# A nanobody against a Methylococcaceae acyl carrier protein

The starting design was a 119-residue nanobody that lay across the N-terminal helix of an acyl carrier protein from Methylococcaceae, with CDR3 reaching onto a neighbouring loop.

Target sequence: MDKNTVIAQLAAHLQHSAPEQTGELTPDTPLLDDWFAHSMEVIQMVLFLEQRFGIKLGDADISADNFETLDALSDFVLAKLAG

Starting nanobody: QVQLAETGGGLVQPGGARTLSCAASESLSSFVIIGWYRQAPGKPRELVAEIEDGGEIYYGDSLKGRFTISRDNAANTVNLQMNNLAPEDTALYYCNAWRWDGRVLRSYWGQGTQVTVSS

The predicted pose of the binder on its target:
């Protein structure tokens, strides 16, 4: 699975789940204050990750380090797929 | 300037079939994701189907087995074959595409084509 393709899939989901957000999306865009400002957005992303990629997230996986940017989140997804 | 144009909508009888087509103004190979969404009156927009640049296809959960997405590189279109249509499939169907512009991810939407399944 290509990282740039994973990032694009995450970005497409973010736009769908938070259509009022109009900011530019790059791999480094900070997500925690805007895109993941509320627990609902985080929960929607967790469900998407589990459905789309067939991975399972535990409580320790749902962390600021993993969710702070698309770069970090895509690395987490790829690590789960490998492991 | 990327433009996406949907065609193929219209009125169809229950049980009928229809093919939607999304023509892109730039090569399909320039998009990392391209596909279809739909929005029925009073409902949130939902994924119908999409193809990512590695060729993997994803379908929305409620559409299992009735809809098929494909690329036509010669026509530069992404097509949605819809079979066994029911009134709940009545919606505005949108083409959506994503591509990289340097480090920025950009999305593009068509204006939509209406599919109405009469009862």
């Amino acid at each position: 699975m290509d990282k740039n393709t994973v990032i694009a899939q995450l970005a497409a989901h973010l736009q769908h789940s938070a259509p009022e957000q109009t900011g530019e999306l790059t791999p480094d865009t900070p997500l925690l204050d805007d895109w993941f400002a509320h627990s609902m957005e985080v929960i929607q992303m967790v469900l998407f990750l589990e459905q789309r990629f067939g991975i399972k997230l535990g409580d320790a996986d749902i962390s600021a380090d993993n969710f702070e940017t698309l770069d970090a989140l895509s690395d987490f997804v790829l690590a789960k797929l490998a492991g | 300037q990327v433009q996406l144009a949907e065609t193929g909508g219209g009125l169809v009888q229950p049980g009928g079939a229809r093919t939607l087509s999304c023509a892109a103004s730039e090569s399909l190979s320039s998009f990392v994701i391209i596909g279809w969404y739909r929005q029925a009156p009073g409902k949130p927009r939902e994924l119908v189907a999409e193809i990512e640049d590695g060729g993997e296809i994803y379908y929305g959960d409620s559409l299992k087995g009735r809809f098929t997405i494909s690329r036509d590189n010669a026509a530069n279109t992404v097509n949605l074959q819809m079979n066994n249509l029911a009134p709940e499939d009545t919606a505005l169907y949108y083409c959506n595409a994503w591509r990289w512009d340097g480090r920025v991810l950009r999305s593009y939407w068509g204006q939509g084509t209406q599919v109405t399944v009469s009862s």

Numbering is sequential along each chain, with no antibody scheme, and residues belong to the nanobody unless marked as the target's. All three CDRs met the target helix between N4 and Q15. CDR3 also followed the target loop from E24 to D28, while CDR2 reached target R52.

All structures and binding outcomes here were computed, and none was measured. Each round made substitutions in the parent, the best design up to that point.

## CDR2 and the neighbouring loops

Round 1 made Y58K in CDR2, where the tyrosine had rested against target R52. The variant scored about level with the parent and was not kept. The lysine lay against target H16 instead, framework Y37 and R45 picked up target Q15 and P19, and CDR1 lost packing on the helix. The nanobody seemed to have shifted, trading contacts of similar worth.

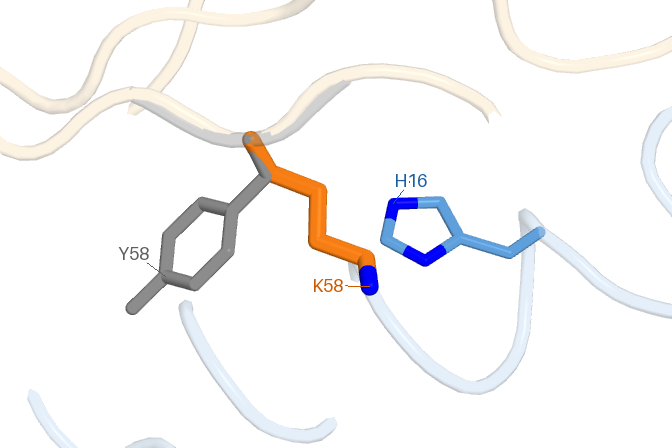
Y58K near target H16, with the old binder laid onto the new pose, the old side chain gray, the new one orange and the target's residues blue. The close-ups each come from a single predicted structure, whose polar contacts are dashed; the text goes by what most predictions agree on, which may be fewer bonds.

Round 2 tried V104G, removing a CDR3 side chain that leaned on target E24. The modelled interaction got far weaker, and no reliable pose emerged. Glycine gives up packing and loosens the backbone, either of which could have unsettled this stretch of CDR3.

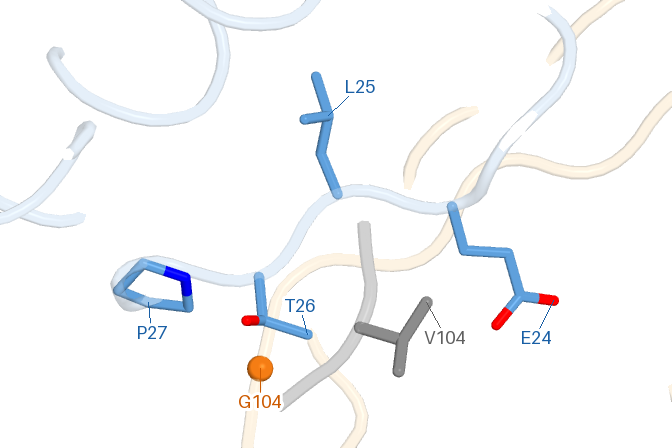
V104G beside target E24, L25, T26 and P27.

In round 3, I33V+D53T changed an isoleucine touching target A8 and Q9 and an aspartate hydrogen-bonded to target T5. The prediction was essentially unchanged, so the parent stayed. V33 moved to target A12, T53 had no steady partner, and the salt bridge from E50 to target R52 was among the other losses. The framework contacts of round 1 reappeared, perhaps compensating.

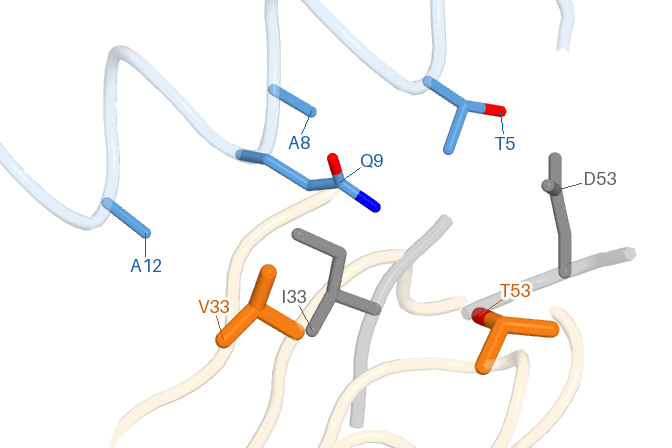
I33V+D53T with target T5, A8, Q9 and A12.

Round 4 combined E50Q+L105R. E50 had paired with target R52, while L105 had packed against target I7 and A8 and shared a backbone hydrogen bond with target L25. This was a far poorer predicted binder, with no convincing placement. Burying a charge on a nonpolar patch was a plausible cause, though its effect could not be separated from that of neutralizing E50.

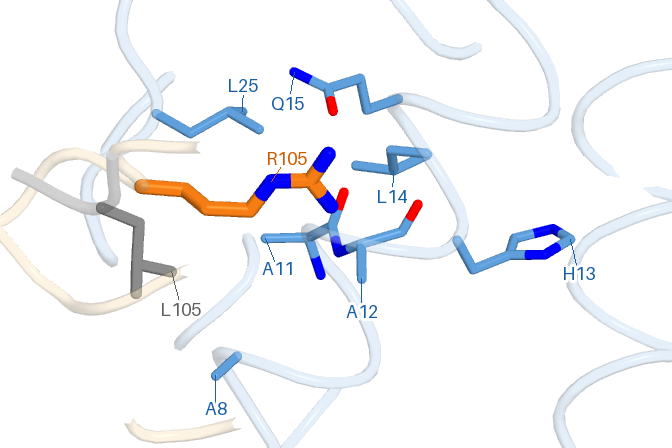
L105R laid onto the parent's pose, among target residues including A8, A11, Q15 and L25.

## CDR3 between the target helix and loop

Round 5 lengthened N96, which only grazed target Q15, with N96Q. It came out behind in the prediction. The glutamine did form a hydrogen bond to target Q15, so the contacts did not explain the result.

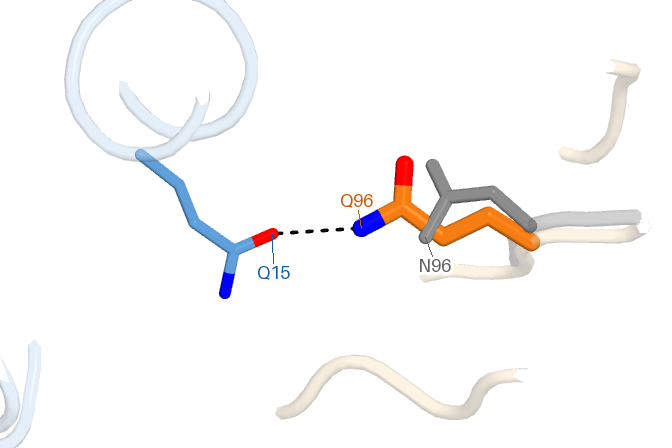
N96Q next to target Q15.

Round 6 introduced R106I at an arginine that formed a salt bridge with target E24. The variant scored below the parent. Isoleucine found no lasting contact, suggesting that the charge pair had been lost with nothing in return.

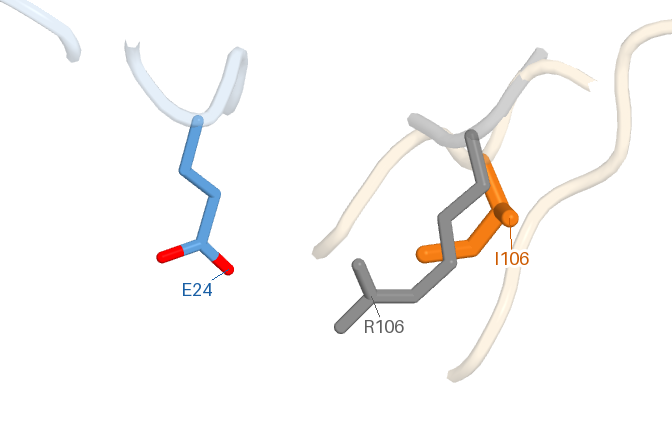
R106I and target E24.

In round 7, R106Q replaced the same partner of target E24 with a neutral polar residue. The modelled interaction got weaker. Glutamine also failed to engage the target, so polarity alone apparently could not replace arginine's charge and reach.

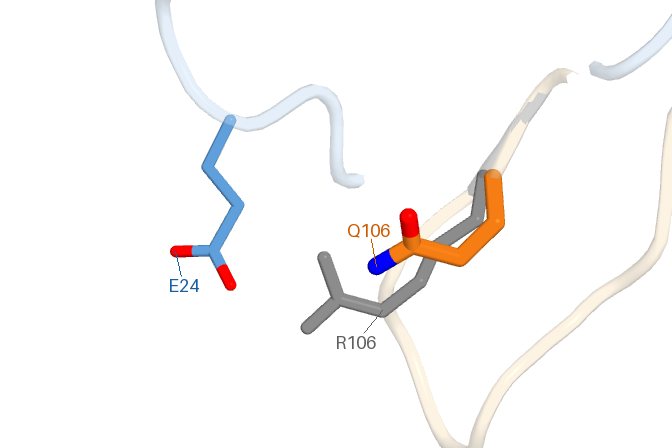
R106Q and target E24.

Round 8 tested L105Y alone, at the leucine seated on target I7 and A8. It scored far below the parent and could not be placed with confidence. This spot between the target helix and loop probably had too little room for a rigid ring with a polar tip.

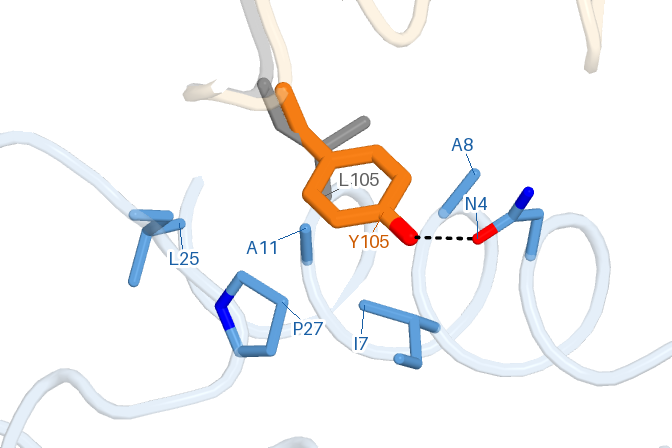
L105Y among target N4, I7, A8, A11, L25 and P27.

## The CDR2 and CDR3 contacts together

Round 9 made Y58R+V104Y, at residues that had touched target R52 and E24, respectively. The pair came out far behind in the prediction, with no settled pose. The new arginine may have been repelled by target R52, or the tyrosine may have crowded the target loop.

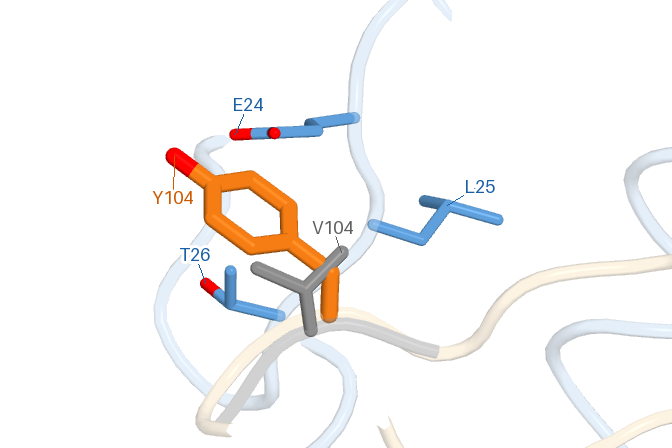
V104Y laid onto the parent's pose, beside target E24, L25 and T26.

Round 10 brought Y58D+W100L+S107N. Y58 had contacted target R52, W100 had covered target N4, I7 and P27, and S107 had hydrogen-bonded to target Q15. The result was a much poorer predicted binder. With three contact sites altered and no trustworthy pose, the loss could not be assigned to any one substitution.

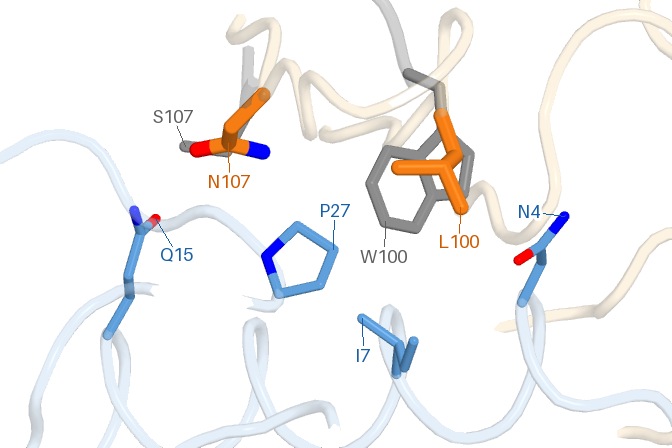
W100L+S107N with target N4, I7, Q15 and P27.

In round 11, D53K+N96T changed the hydrogen-bond partner of target T5 and the asparagine that brushed target Q15. The modelled interaction got much weaker, and the pose became uncertain. Round 3 had tolerated losing that hydrogen bond, so the lysine itself or the branched threonine at the base of CDR3 may have been responsible.

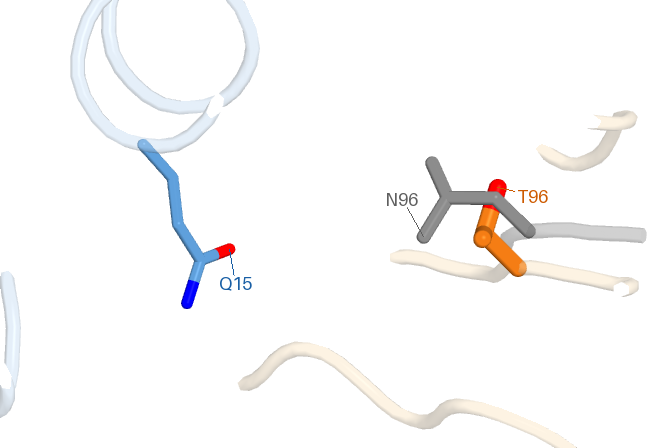
N96T near target Q15.

Round 12 made L105I, an isomer swap at the leucine that met target I7 and A8 and bonded to the backbone of target L25. It scored above the parent and replaced it. Isoleucine kept the backbone bond and packed against target A8, A11 and L25, although V32 lost touch with target T5. Set beside tyrosine and arginine, this suggested a site suited to a compact aliphatic side chain and sensitive to where it branched.

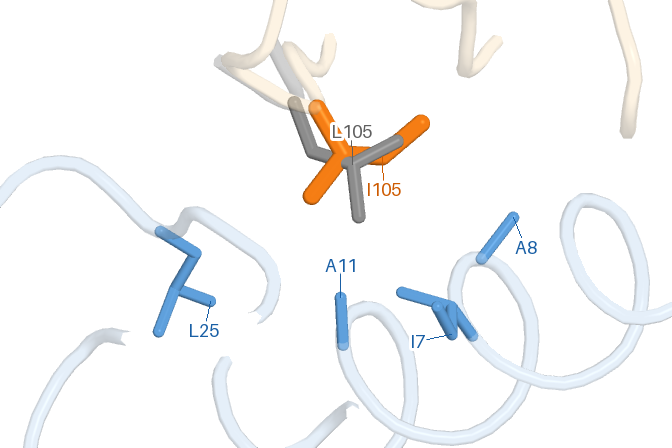
L105I with target I7, A8, A11 and L25.

## Around the start of the target helix and target R52

Round 13 added V32N+Y58F+S107T to the parent now carrying I105. The old residues had contacted target A8, R52 and Q15, in that order. The variant fell far behind in the prediction and had no dependable pose. Threonine's extra methyl group might have disturbed the hydrogen bond to target Q15, but that substitution was not tested alone.

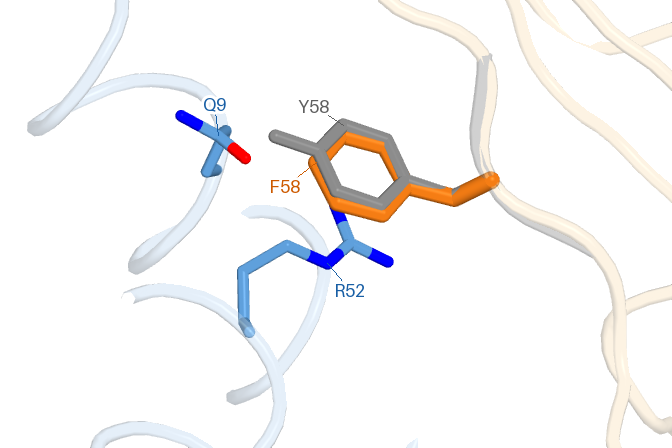
Y58F laid onto the parent's pose, with target Q9 and R52.

Round 14 paired Y58F+R103N, changing the tyrosine against target R52 and an arginine salt-bridged to target D28. This was a better predicted binder, and both substitutions were carried forward. F58 still packed against target R52, so that contact did not need the hydroxyl, while N103 only skimmed target L25, T26 and P27. The contacts offered no clear reason for the gain, and neither substitution could be credited separately.

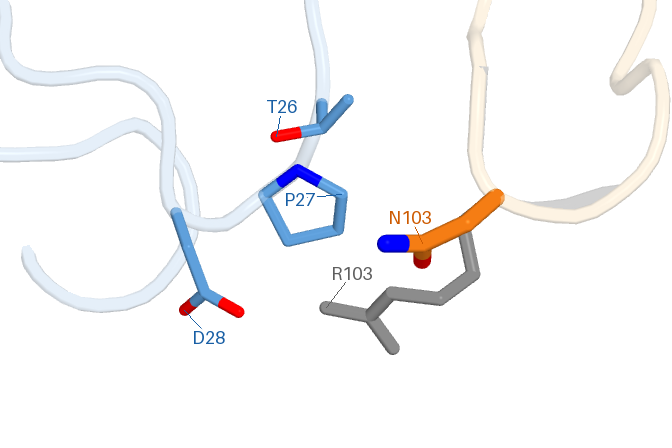
R103N beside target T26, P27 and D28.

In round 15, V32T+R106F altered the valine on target A8 and the arginine that had paired with target E24. The design scored far below its parent, leaving no well-defined complex. Losing the arginine's charge would fit rounds 6 and 7, though the ring's bulk or V32T could have contributed.

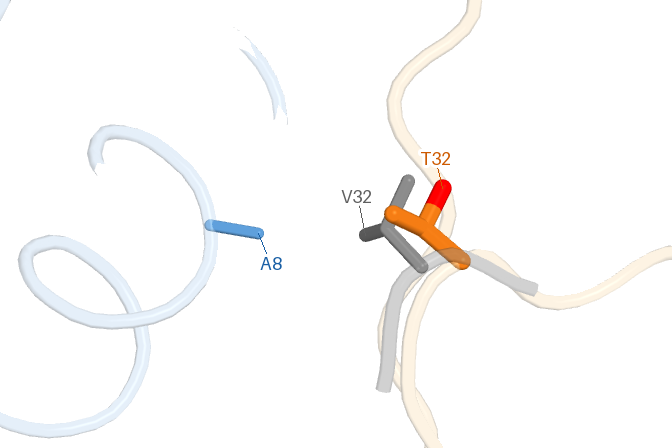
V32T next to target A8.

Round 16 tried F58E+W100A+N103H. F58 had rested on target R52, and N103 had lightly touched the target loop. W100 had packed against target N4, I7 and P27 and hydrogen-bonded to the backbone of that N4. The modelled interaction got far weaker, with no credible pose. Cutting tryptophan to alanine may have left a gap, but the ring at position 58 disappeared too.

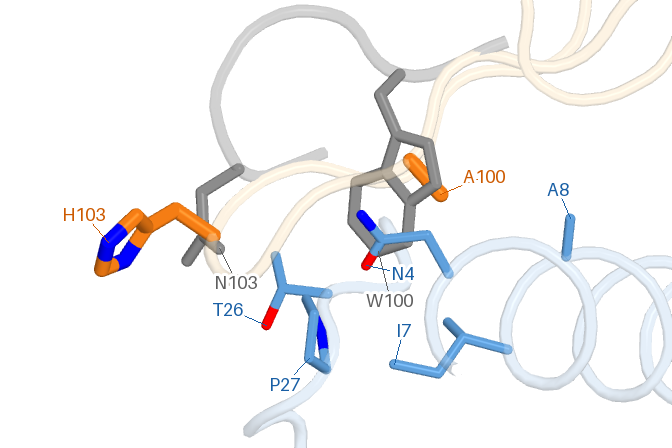
W100A+N103H with target N4, I7, A8, T26 and P27.

Round 17 made D53T+F58L+N103I, at the hydrogen bond to target T5, the packing against target R52 and the glancing contact with the target loop. It was a far poorer predicted binder whose placement was unresolved. D53T had been tolerated in round 3, which hinted at the other substitutions or at the combination.

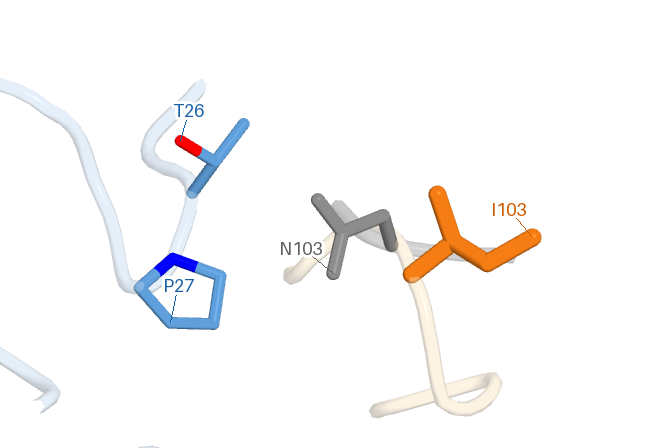
N103I beside target T26 and P27.

Round 18 introduced V32N+E52L+W100V. V32 had touched target A8, E52 had lain against target T5, and W100 had covered target N4, I7 and P27. The variant came out ahead in the prediction and became the parent. N32 packed against target N4, T5 and A8 and hydrogen-bonded to that threonine, while L52 spanned target T5 and Q9. V100 met target N4, I7 and A8, its backbone bonding to the asparagine.

Nearby, D53 gained packing on target T5, and V104 left target E24. I105 gained target I7 and T26 but gave up target A8 and its backbone bond to target L25. A closer fit around the start of the helix probably outweighed these losses, with the credit belonging to the trio as a whole.

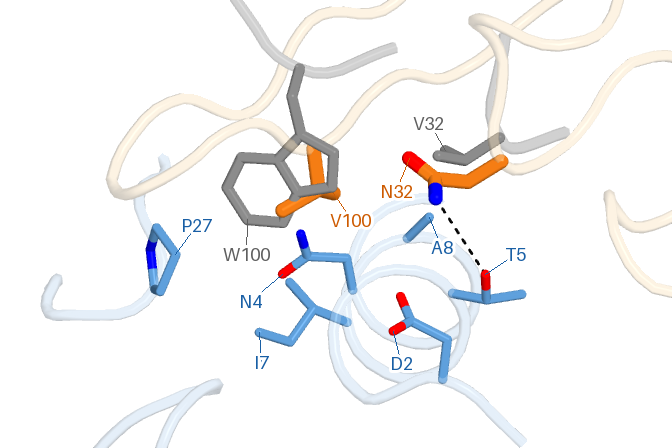
W100V+V32N with target D2, N4, T5, I7, A8 and P27.

## The whole interface

The round 18 design was the best overall, carrying V32N+E52L+Y58F+W100V+R103N+L105I. It scored far above the start, and its interface was predicted with confidence.

Final nanobody: QVQLAETGGGLVQPGGARTLSCAASESLSSFNIIGWYRQAPGKPRELVAEILDGGEIFYGDSLKGRFTISRDNAANTVNLQMNNLAPEDTALYYCNAWRVDGNVIRSYWGQGTQVTVSS

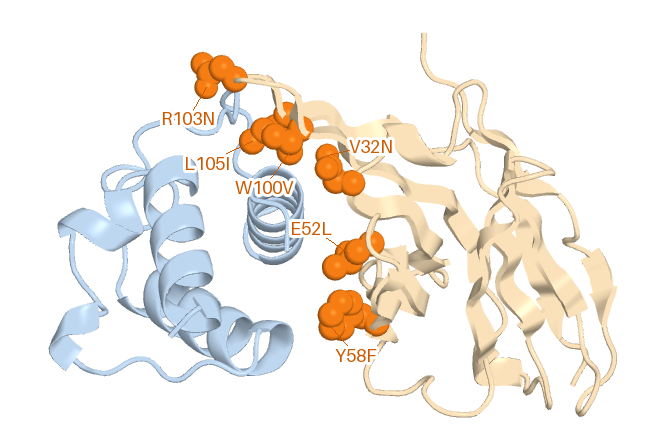
The whole final complex, with the target pale blue, the binder pale orange and the side chains that differ from the start as orange spheres.

The predictions favored a binder that closely covered the target's N-terminal helix. Aliphatic I33, L52, V100 and I105 supplied much of that cover, with aromatic W98, which was never varied, over target A11, A12 and Q15. Short polar side chains at 32 and 53 hydrogen-bonded to target T5, although D53 sat near the like charge of target D2. Target R52 was met by an acid at 50 and an aromatic ring at 58.

The clearest things to avoid, from single substitutions, were tyrosine at 105, glycine at 104, glutamine at 96 and an uncharged replacement for R106, even though its salt bridge was not among the final design's main contacts. Other choices seemed to depend on their company, since V32N, Y58F and a smaller residue at 100 each appeared in both better and far poorer predicted binders. Overall, the predictions favored compact side chains that fitted the helix together, and an added hydrogen bond or a retained salt bridge did not by itself mark the better design.